Engineer: The target is an acylphosphatase from Pseudomonadota, and the binder is a nanobody directed at a patch of helices and adjoining loops.

Target sequence: MIEEVVVHLIVHGRVQGVGYRAFVEREATRRDLQGWVRNCADGTVEALLTGNAAVVEDMIAACRRGPFGARVDAIERAPGHASALKDRRPGQAFSVLPTI

Starting nanobody: DVQLVESGGGLVQPGGSLRLSCAASGFISILDFMGWFRQAPGKEREFIGAIELFDDATYYAISERGRFTISRDNSKNTLYLQMNSLRPEDTAVYYCAARDDSLPDESYGGPATYWGQGTLVTVSS

Folding the sequences together gives this model.
């Protein structure tokens, strides 16, 4: 059985201004995942990932490494809500959202 | 056992351009990123940008967007930094760097980074 999950992430560290959101968008798209990513005013990056459970786990591992300029200190993960997928931009499987 | 050798630094007038090169050799198949950093006298080393070696995706520090371009020549394992509209504050030693992501993050404290010896860029009248 293929297991689908929704996971919410908060990424801590030097993760803004270093191409982190672009990295997350590319890695999620490469894996055919749905969701979104955005910067937060407190310096963190927030993401929602939806897709096959094993693929989402592989995506989270990629997020821990990040692009070369990033330093990921911690990732908080929790179950997400599928209703949050409607926050995506129209017509996009995975969106980069405005900073909050 | 990766070796990085930078070249192309020198003296340039404000508003000018330079292209830096970084030749990579050795066991380069273990690398996931190459990138550029710089360090001005008395300052911390600063990230400029990087390229992912799998698919050539580029990532830049927000402060450098628009003036600097990273590219590479896959056939020569050479990374480039094209610098335009140079200013005196761009004076620094420029370092090529590469990231090895083949070692366990938890037991090693993160991916290993290889550094070149650096090339000096001076922007002055």
């Amino acid at each position: 059985m293929i297991e689908e999950v929704v996971v919410h992430l908060i990424v801590h560290g030097r993760v803004q201004g270093v191409g982190y959101r672009a990295f997350v968008e590319r890695e999620a798209t490469r894996r055919d995942l749905q969701g979104w990513v955005r910067n937060c005013a407190d310096g963190t990056v927030e993401a929602l990932l939806t897709g096959n459970a094993a693929v989402v786990e592989d995506m989270i591992a990629a997020c821990r490494r990040g692009p070369f300029g990033a330093r990921v200190d911690a990732i908080e993960r929790a179950p997400g809500h599928a209703s949050a997928l409607k926050d995506r931009r129209p017509g996009q499987a995975f969106s980069v959202l405005p900073t909050i | 056992d990766v070796q990085l050798v930078e070249s192309g630094g020198g003296l340039v007038q404000p508003g000018g351009s330079l292209r830096l090169s970084c030749a990579a050799s050795g066991f380069i198949s273990i690398l996931d990123f190459m990138g550029w950093f710089r360090q001005a006298p008395g300052k911390e080393r600063e990230f400029i940008g990087a390229i992912e070696l799998f698919d050539d995706a580029t990532y830049y520090a927000i402060s450098e967007r628009g003036r600097f371009t990273i590219s590479r020549d896959n056939s020569k394992n050479t990374l480039y930094l094209q610098m335009n509209s140079l200013r005196p504050e761009d004076t620094a030693v420029y370092y090529c760097a590469a990231r090895d992501d083949s070692l366990p993050d938890e037991s090693y404290g993160g991916p290993a980074t290889y550094w070149g010896q650096g090339t000096l860029v001076t922007v002055s009248s």

How do they meet?

Analyst: All structures and binding changes here come from computation, with nothing measured at the bench. Numbering runs sequentially along each chain, without an antibody scheme. The site comprises the target's G17 to G19 loop, a helix face from A22 to R30, and helical R64 and R65, which lead into the G66 to G69 loop. The binder meets it with all three CDR loops and part of its framework.

Engineer: The best design so far serves as the template, beginning with this one. What does F54W/Y59D do in CDR2? Binder F54 rests against target R30, and Y59 against target G19, A22, F23, R26 and P67.

Analyst: The mutant ranks worse, and its binding position is uncertain. Replacing a broadly contacting ring with a short, charged side chain is the likely cost, though the two substitutions cannot be separated.

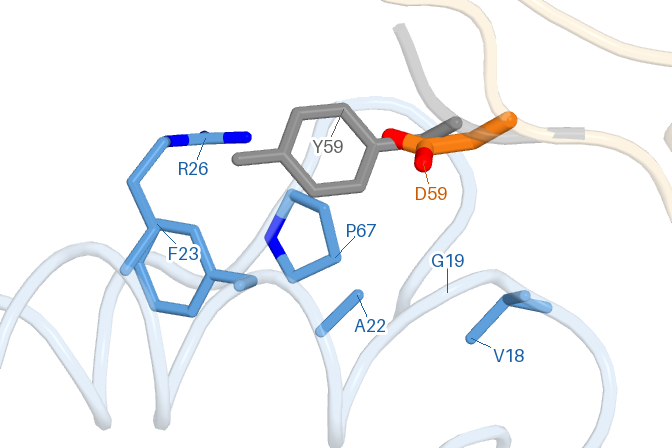
Y59D near target G19, A22, F23, R26 and P67, with the old side chain gray, the new one orange and target residues blue. Here and below, any dashes link polar atoms that lie close in one sampled model; only those that persist from model to model count as bonds in the text.

Engineer: What about R99K in CDR3? The arginine hydrogen-bonds to the backbone of target R65 and G66 and lies against target F68.

Analyst: Predicted affinity decreases, and no reliable complex emerges. Lysine keeps the charge, so arginine's flat guanidinium group, which donates hydrogen bonds in several directions, probably matters.

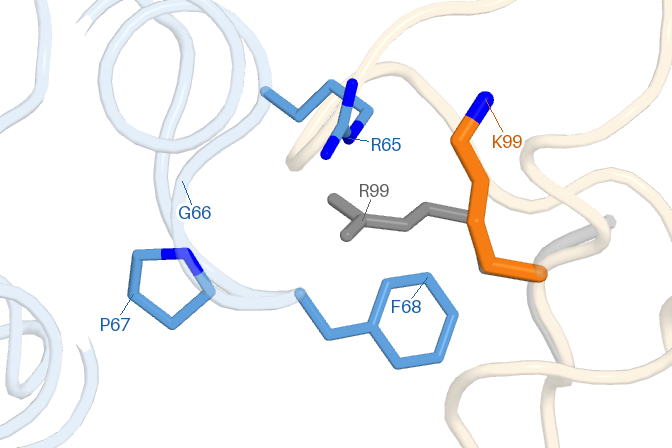
R99K overlaid on the template's pose, with target R65, G66 and F68.

Engineer: And F33S/F54S? F33 in CDR1 touches target F23, P67 and F68, while F54 touches target R30.

Analyst: This is predicted to be helpful and becomes the template. S33 still meets target F68, while S54 has no lasting contact. Binder E52 trades its salt bridge with target R30 for one with R65 and moves away from the like charge of target E27. Smaller side chains may let the binder settle more favorably, but neither substitution can be credited alone.

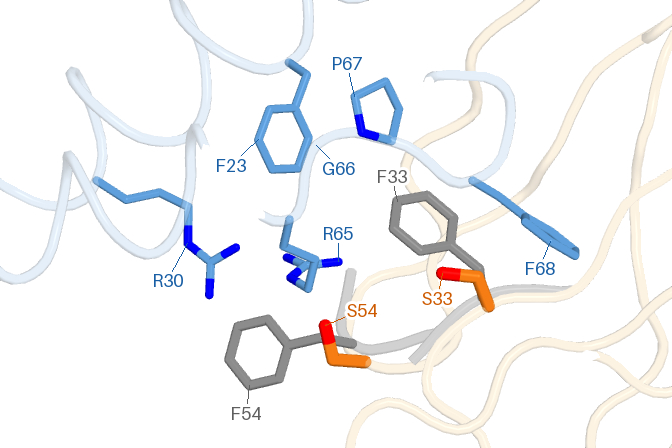
F33S/F54S with target F23, R30, R65, P67 and F68.

Engineer: How does Y59M/R99Y fare on that template? Y59 now covers target G19, A22, F23 and P67. R99 bonds to the backbone of target G66 and touches F68 and the similarly charged R65.

Analyst: It is expected to be a much weaker binder, with no dependable placement. Losing both the ring at 59 and the guanidinium at 99 plausibly weakens separate parts of the interface at once.

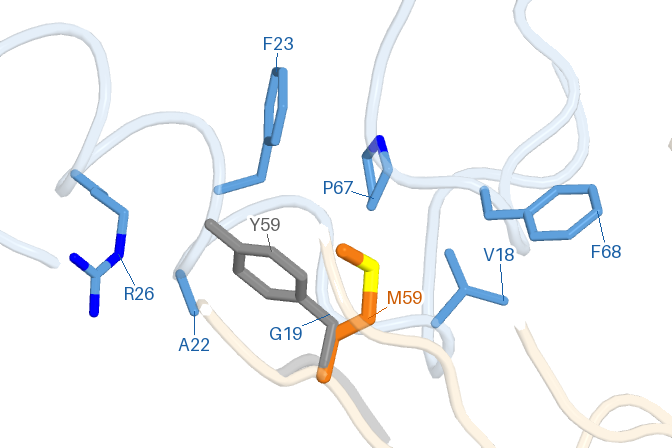
Y59M overlaid on the template's pose, with target G19, A22, F23 and P67.

Engineer: What happens with S33L, where the serine contacts target F68?

Analyst: It ranks far worse, and its contacts cannot be assigned. Size alone is no explanation, since the starting design accommodates phenylalanine here. Leucine's branched shape may fit poorly beside target F68.

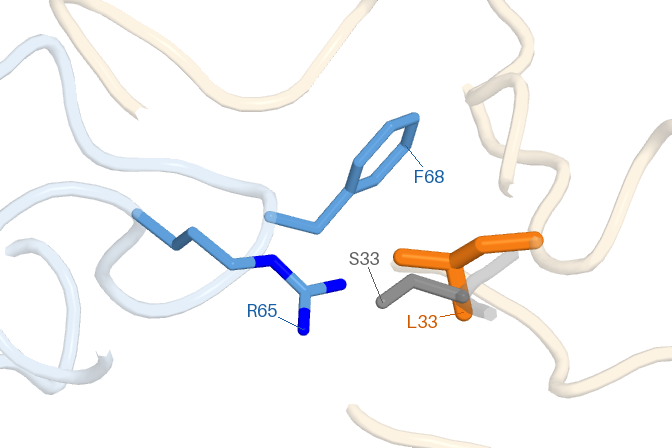
S33L with target R65 and F68.

Engineer: Take G35A/A97F. G35 in CDR1 only grazes target F68, and A97 in CDR3 sits against the same ring.

Analyst: The pair is predicted to be very harmful, leaving the binding geometry unresolved. These small residues line a pocket for target F68, and added bulk probably takes up the ring's space. Either substitution could be responsible.

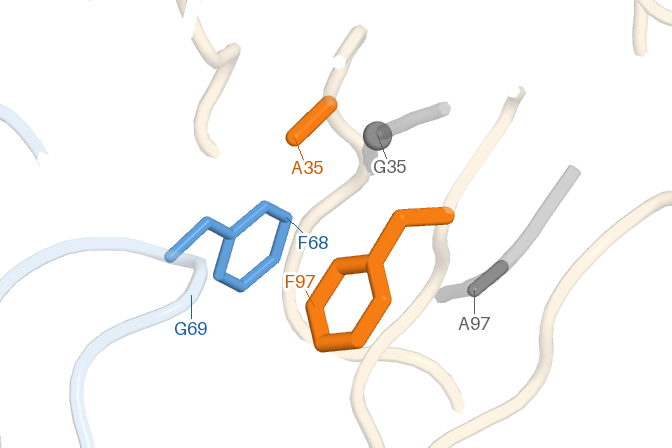
G35A/A97F with target F68 and G69.

Engineer: What of L103D/Y108S? Neither CDR3 residue has a consistent contact with the target.

Analyst: Predicted affinity increases, and both substitutions join the template. The new residues also make no lasting contact. Binder P104 now leans on target R65, while binder D101 loses its contact and salt bridge with that arginine. The loop may rearrange, but the contacts do not clearly explain the gain.

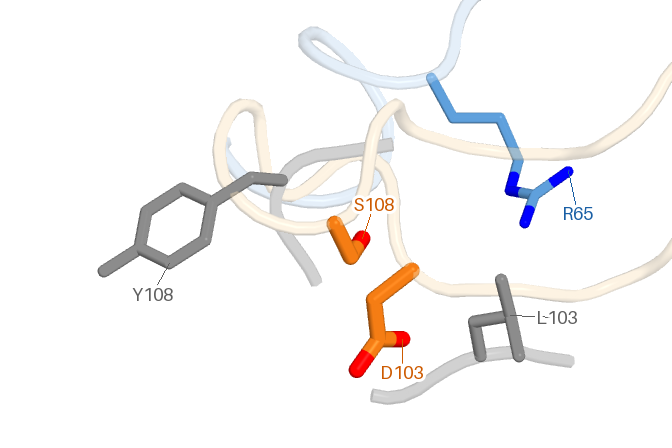
L103D/Y108S near target R65, with the previous binder overlaid on the new pose.

Engineer: How about A50V/D101Q? A50 in CDR2 touches target F68, and D101 now has no regular partner on the target.

Analyst: That mutant ranks far worse and cannot be placed with confidence. I suspect valine crowds target F68, since position 50 also borders its pocket, although D101Q may contribute.

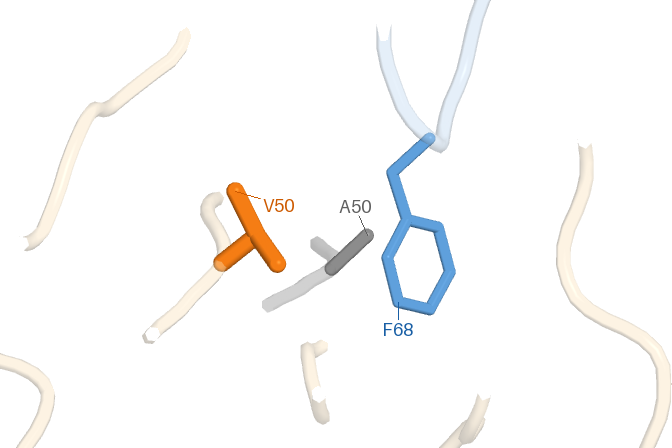
A50V with target F68.

Engineer: And D101W alone, replacing that same unengaged aspartate?

Analyst: It is expected to be a stronger binder and becomes the template. W101 lies against target R64 and R65, and binder D103 gains a salt bridge with R64, although binder E52 again comes near target E27. Tryptophan's broad ring suits arginine, offering both nonpolar contact and cation-pi attraction, which may explain the gain.

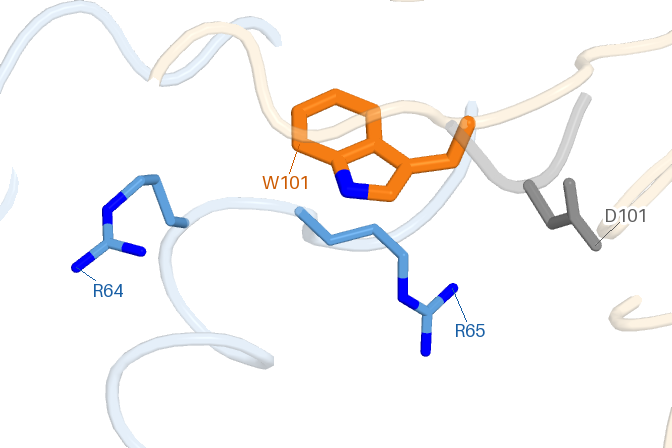
D101W with target R64 and R65.

Engineer: With W101 in place, what does Y59L do? The tyrosine still spans target G19, A22, F23 and P67.

Analyst: Predicted affinity decreases sharply. Leucine reaches target A22, F23 and P67 but misses G19. The salt bridge from binder D55 to target R26 disappears, as does the backbone hydrogen bond from binder I62 to target G17. Binder E52 moves clear of target E27, evidently without compensating. The tyrosine seems to hold this whole side of the interface in position.

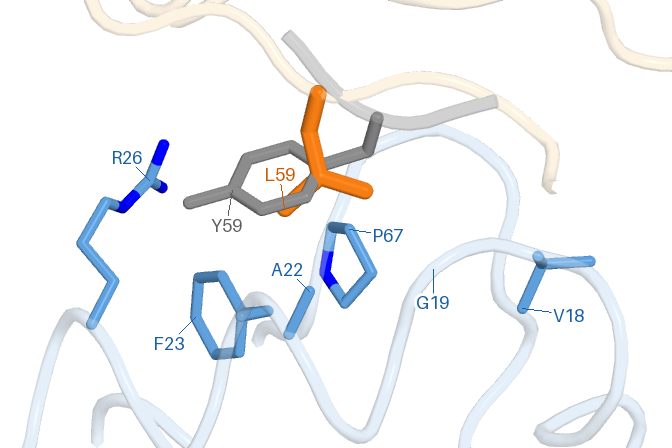
Y59L with target G19, A22, F23, R26 and P67.

Engineer: What if Y59R replaces the tyrosine over that same patch?

Analyst: It ranks far worse, with no trustworthy arrangement of the partners. A flexible positive side chain is probably a poor match for a largely nonpolar surface beside target R26.

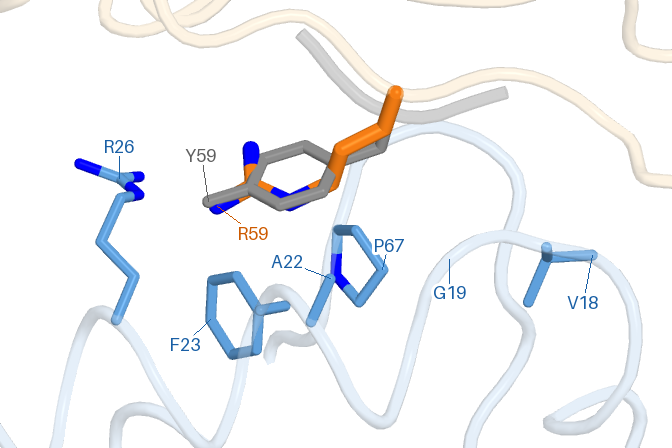
Y59R with target A22, F23, R26 and P67.

Engineer: Consider R99M. The arginine bonds to the backbone of target R65 and G66 and touches F68, while sitting near the positive charge of R65.

Analyst: The substitution is predicted to be very harmful, and the complex is poorly defined. Methionine removes the like charge but cannot donate those hydrogen bonds. Together with R99K, this suggests that neither length nor charge substitutes for the guanidinium group.

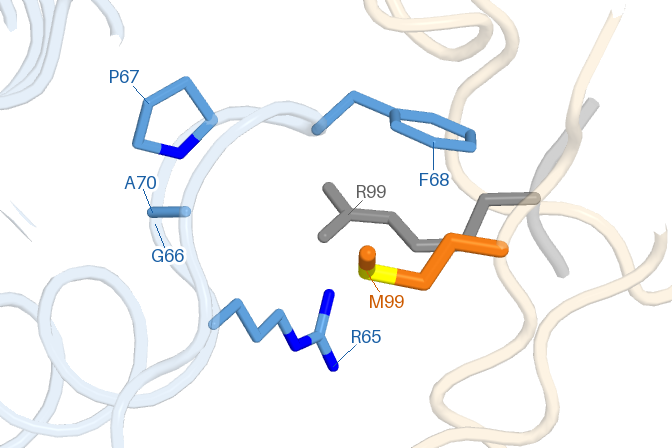
R99M with target R65, G66 and F68.

Engineer: Where does Y59N/A97Y land? Y59 covers target G19, A22, F23 and P67, and A97 adjoins target F68.

Analyst: It ranks far worse than the template, without a settled binding position. Asparagine probably covers too little of the nonpolar patch, while tyrosine at 97 may obstruct the pocket. Their shares of the loss are unknown.

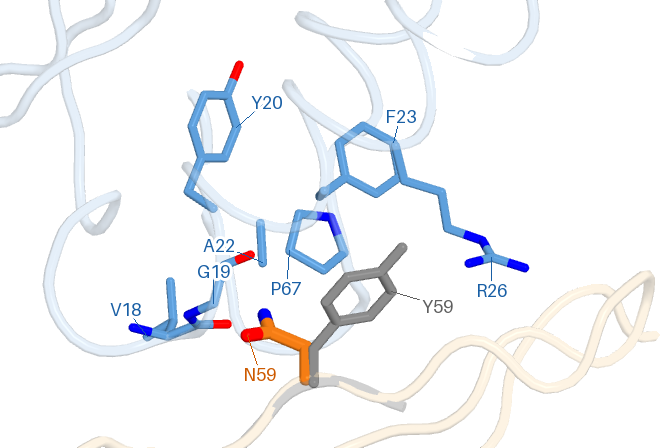
Y59N overlaid on the template's pose, with target G19, A22, F23 and P67.

Engineer: And A97I/W101D? The alanine contacts target F68, and the tryptophan target R64 and R65.

Analyst: A much weaker binder is expected, and no clear interface is predicted. W101D undoes a helpful substitution. However, the earlier template with D101 has a defined interface and differs from this mutant only at 97, so isoleucine probably adds its own penalty by crowding target F68.

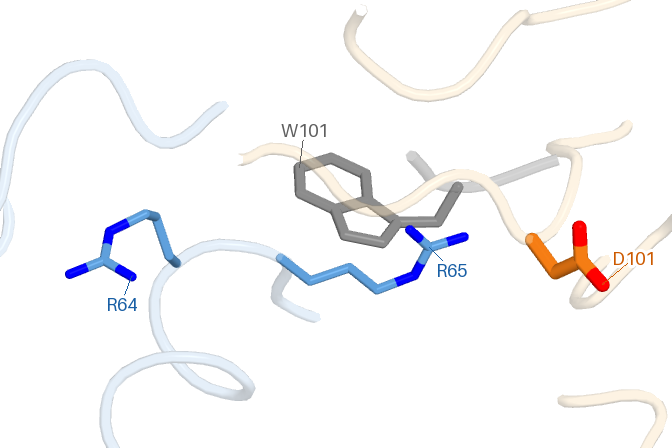
W101D with target R64 and R65.

Engineer: What does G35Y do, given the glycine's marginal contact with target F68?

Analyst: Predicted affinity decreases steeply, and the binder's placement becomes unreliable. Glycine's value here may be the room it leaves for target F68, which a tyrosine would fill.

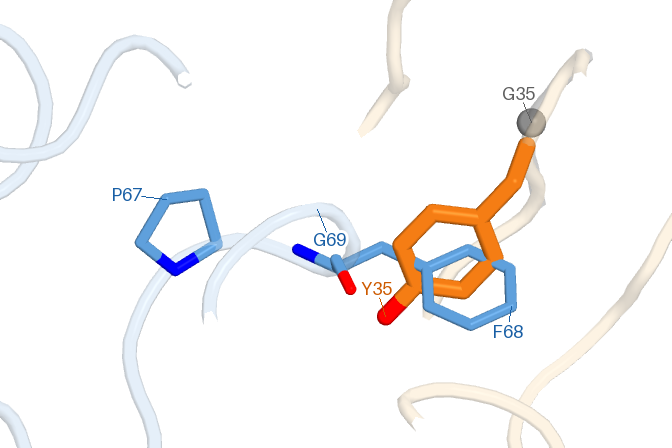
G35Y overlaid on the template's pose, with target P67, F68 and G69.

Engineer: How about D32Y in CDR1? The aspartate forms a salt bridge with target R65.

Analyst: It is predicted to be strongly harmful, with no dependable contacts to inspect. Losing the negative partner for target R65 is the likely cause, perhaps compounded by bulk. An aromatic ring suits that arginine from position 101 but apparently not from 32.

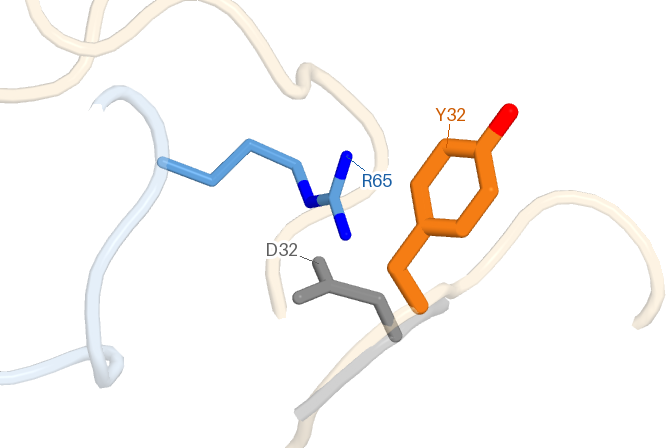
D32Y with target R65.

Engineer: What about Y59L/T113L? Y59 lies over target G19, A22, F23 and P67, and T113 in CDR3 touches target F68.

Analyst: The mutant ranks far worse. L113 still touches target F68, and L59 meets target A22, F23 and R26. The backbone of binder T58 gains a hydrogen bond to R26, but binder D55 loses its salt bridge there, and binder I62 lets go of target G17. Y59L alone is predicted to be very harmful, so all that follows about T113L is that it does not rescue it.

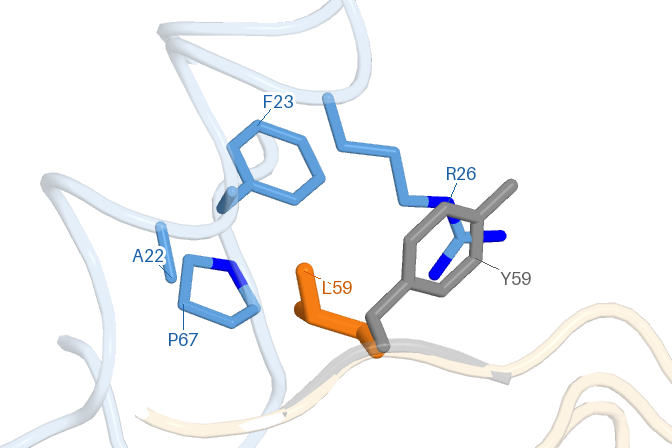
Y59L with target A22, F23, R26 and P67, with the template overlaid on the new pose.

Engineer: Which design ranks best overall?

Analyst: The one carrying F33S/F54S/D101W/L103D/Y108S. It ranks far better than the start, and its interface is predicted with confidence.

Its sequence: DVQLVESGGGLVQPGGSLRLSCAASGFISILDSMGWFRQAPGKEREFIGAIELSDDATYYAISERGRFTISRDNSKNTLYLQMNSLRPEDTAVYYCAARDWSDPDESSGGPATYWGQGTLVTVSS

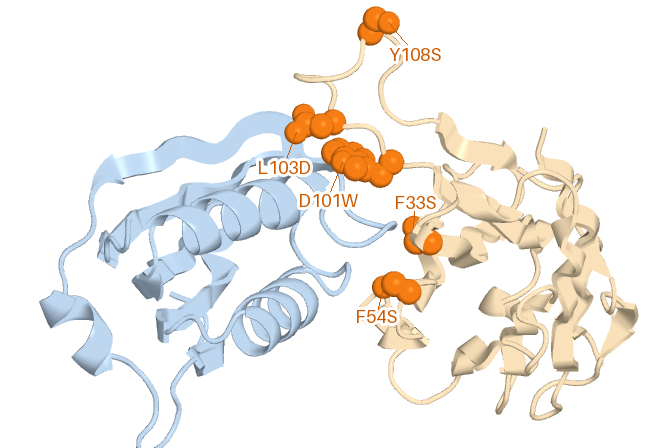
The whole final complex, with the target pale blue, the binder pale orange and side chains that differ from the start as orange spheres.

Engineer: So what does this target want from a binder?

Analyst: The predictions favor an open pocket for target F68, lined by binder S33, F37, A50, A97, R99 and T113, with G35 leaving room. They favor arginine at 99 to bond with the backbone of target R65 and G66, and tyrosine at 59 to cover target G19, A22, F23 and P67. Nearby, binder D55 pairs with target R26, while framework F47 meets target V18 and G69 and framework I62 bonds to target G17, though no mutant varies those positions.

Around target R64 and R65, they favor tryptophan at 101 amid acidic partners: binder D32, E52 and D103. They disfavor added bulk at 35 and 97, and probably at 50, as well as leucine at 33, tyrosine at 32, and giving up either Y59 or R99.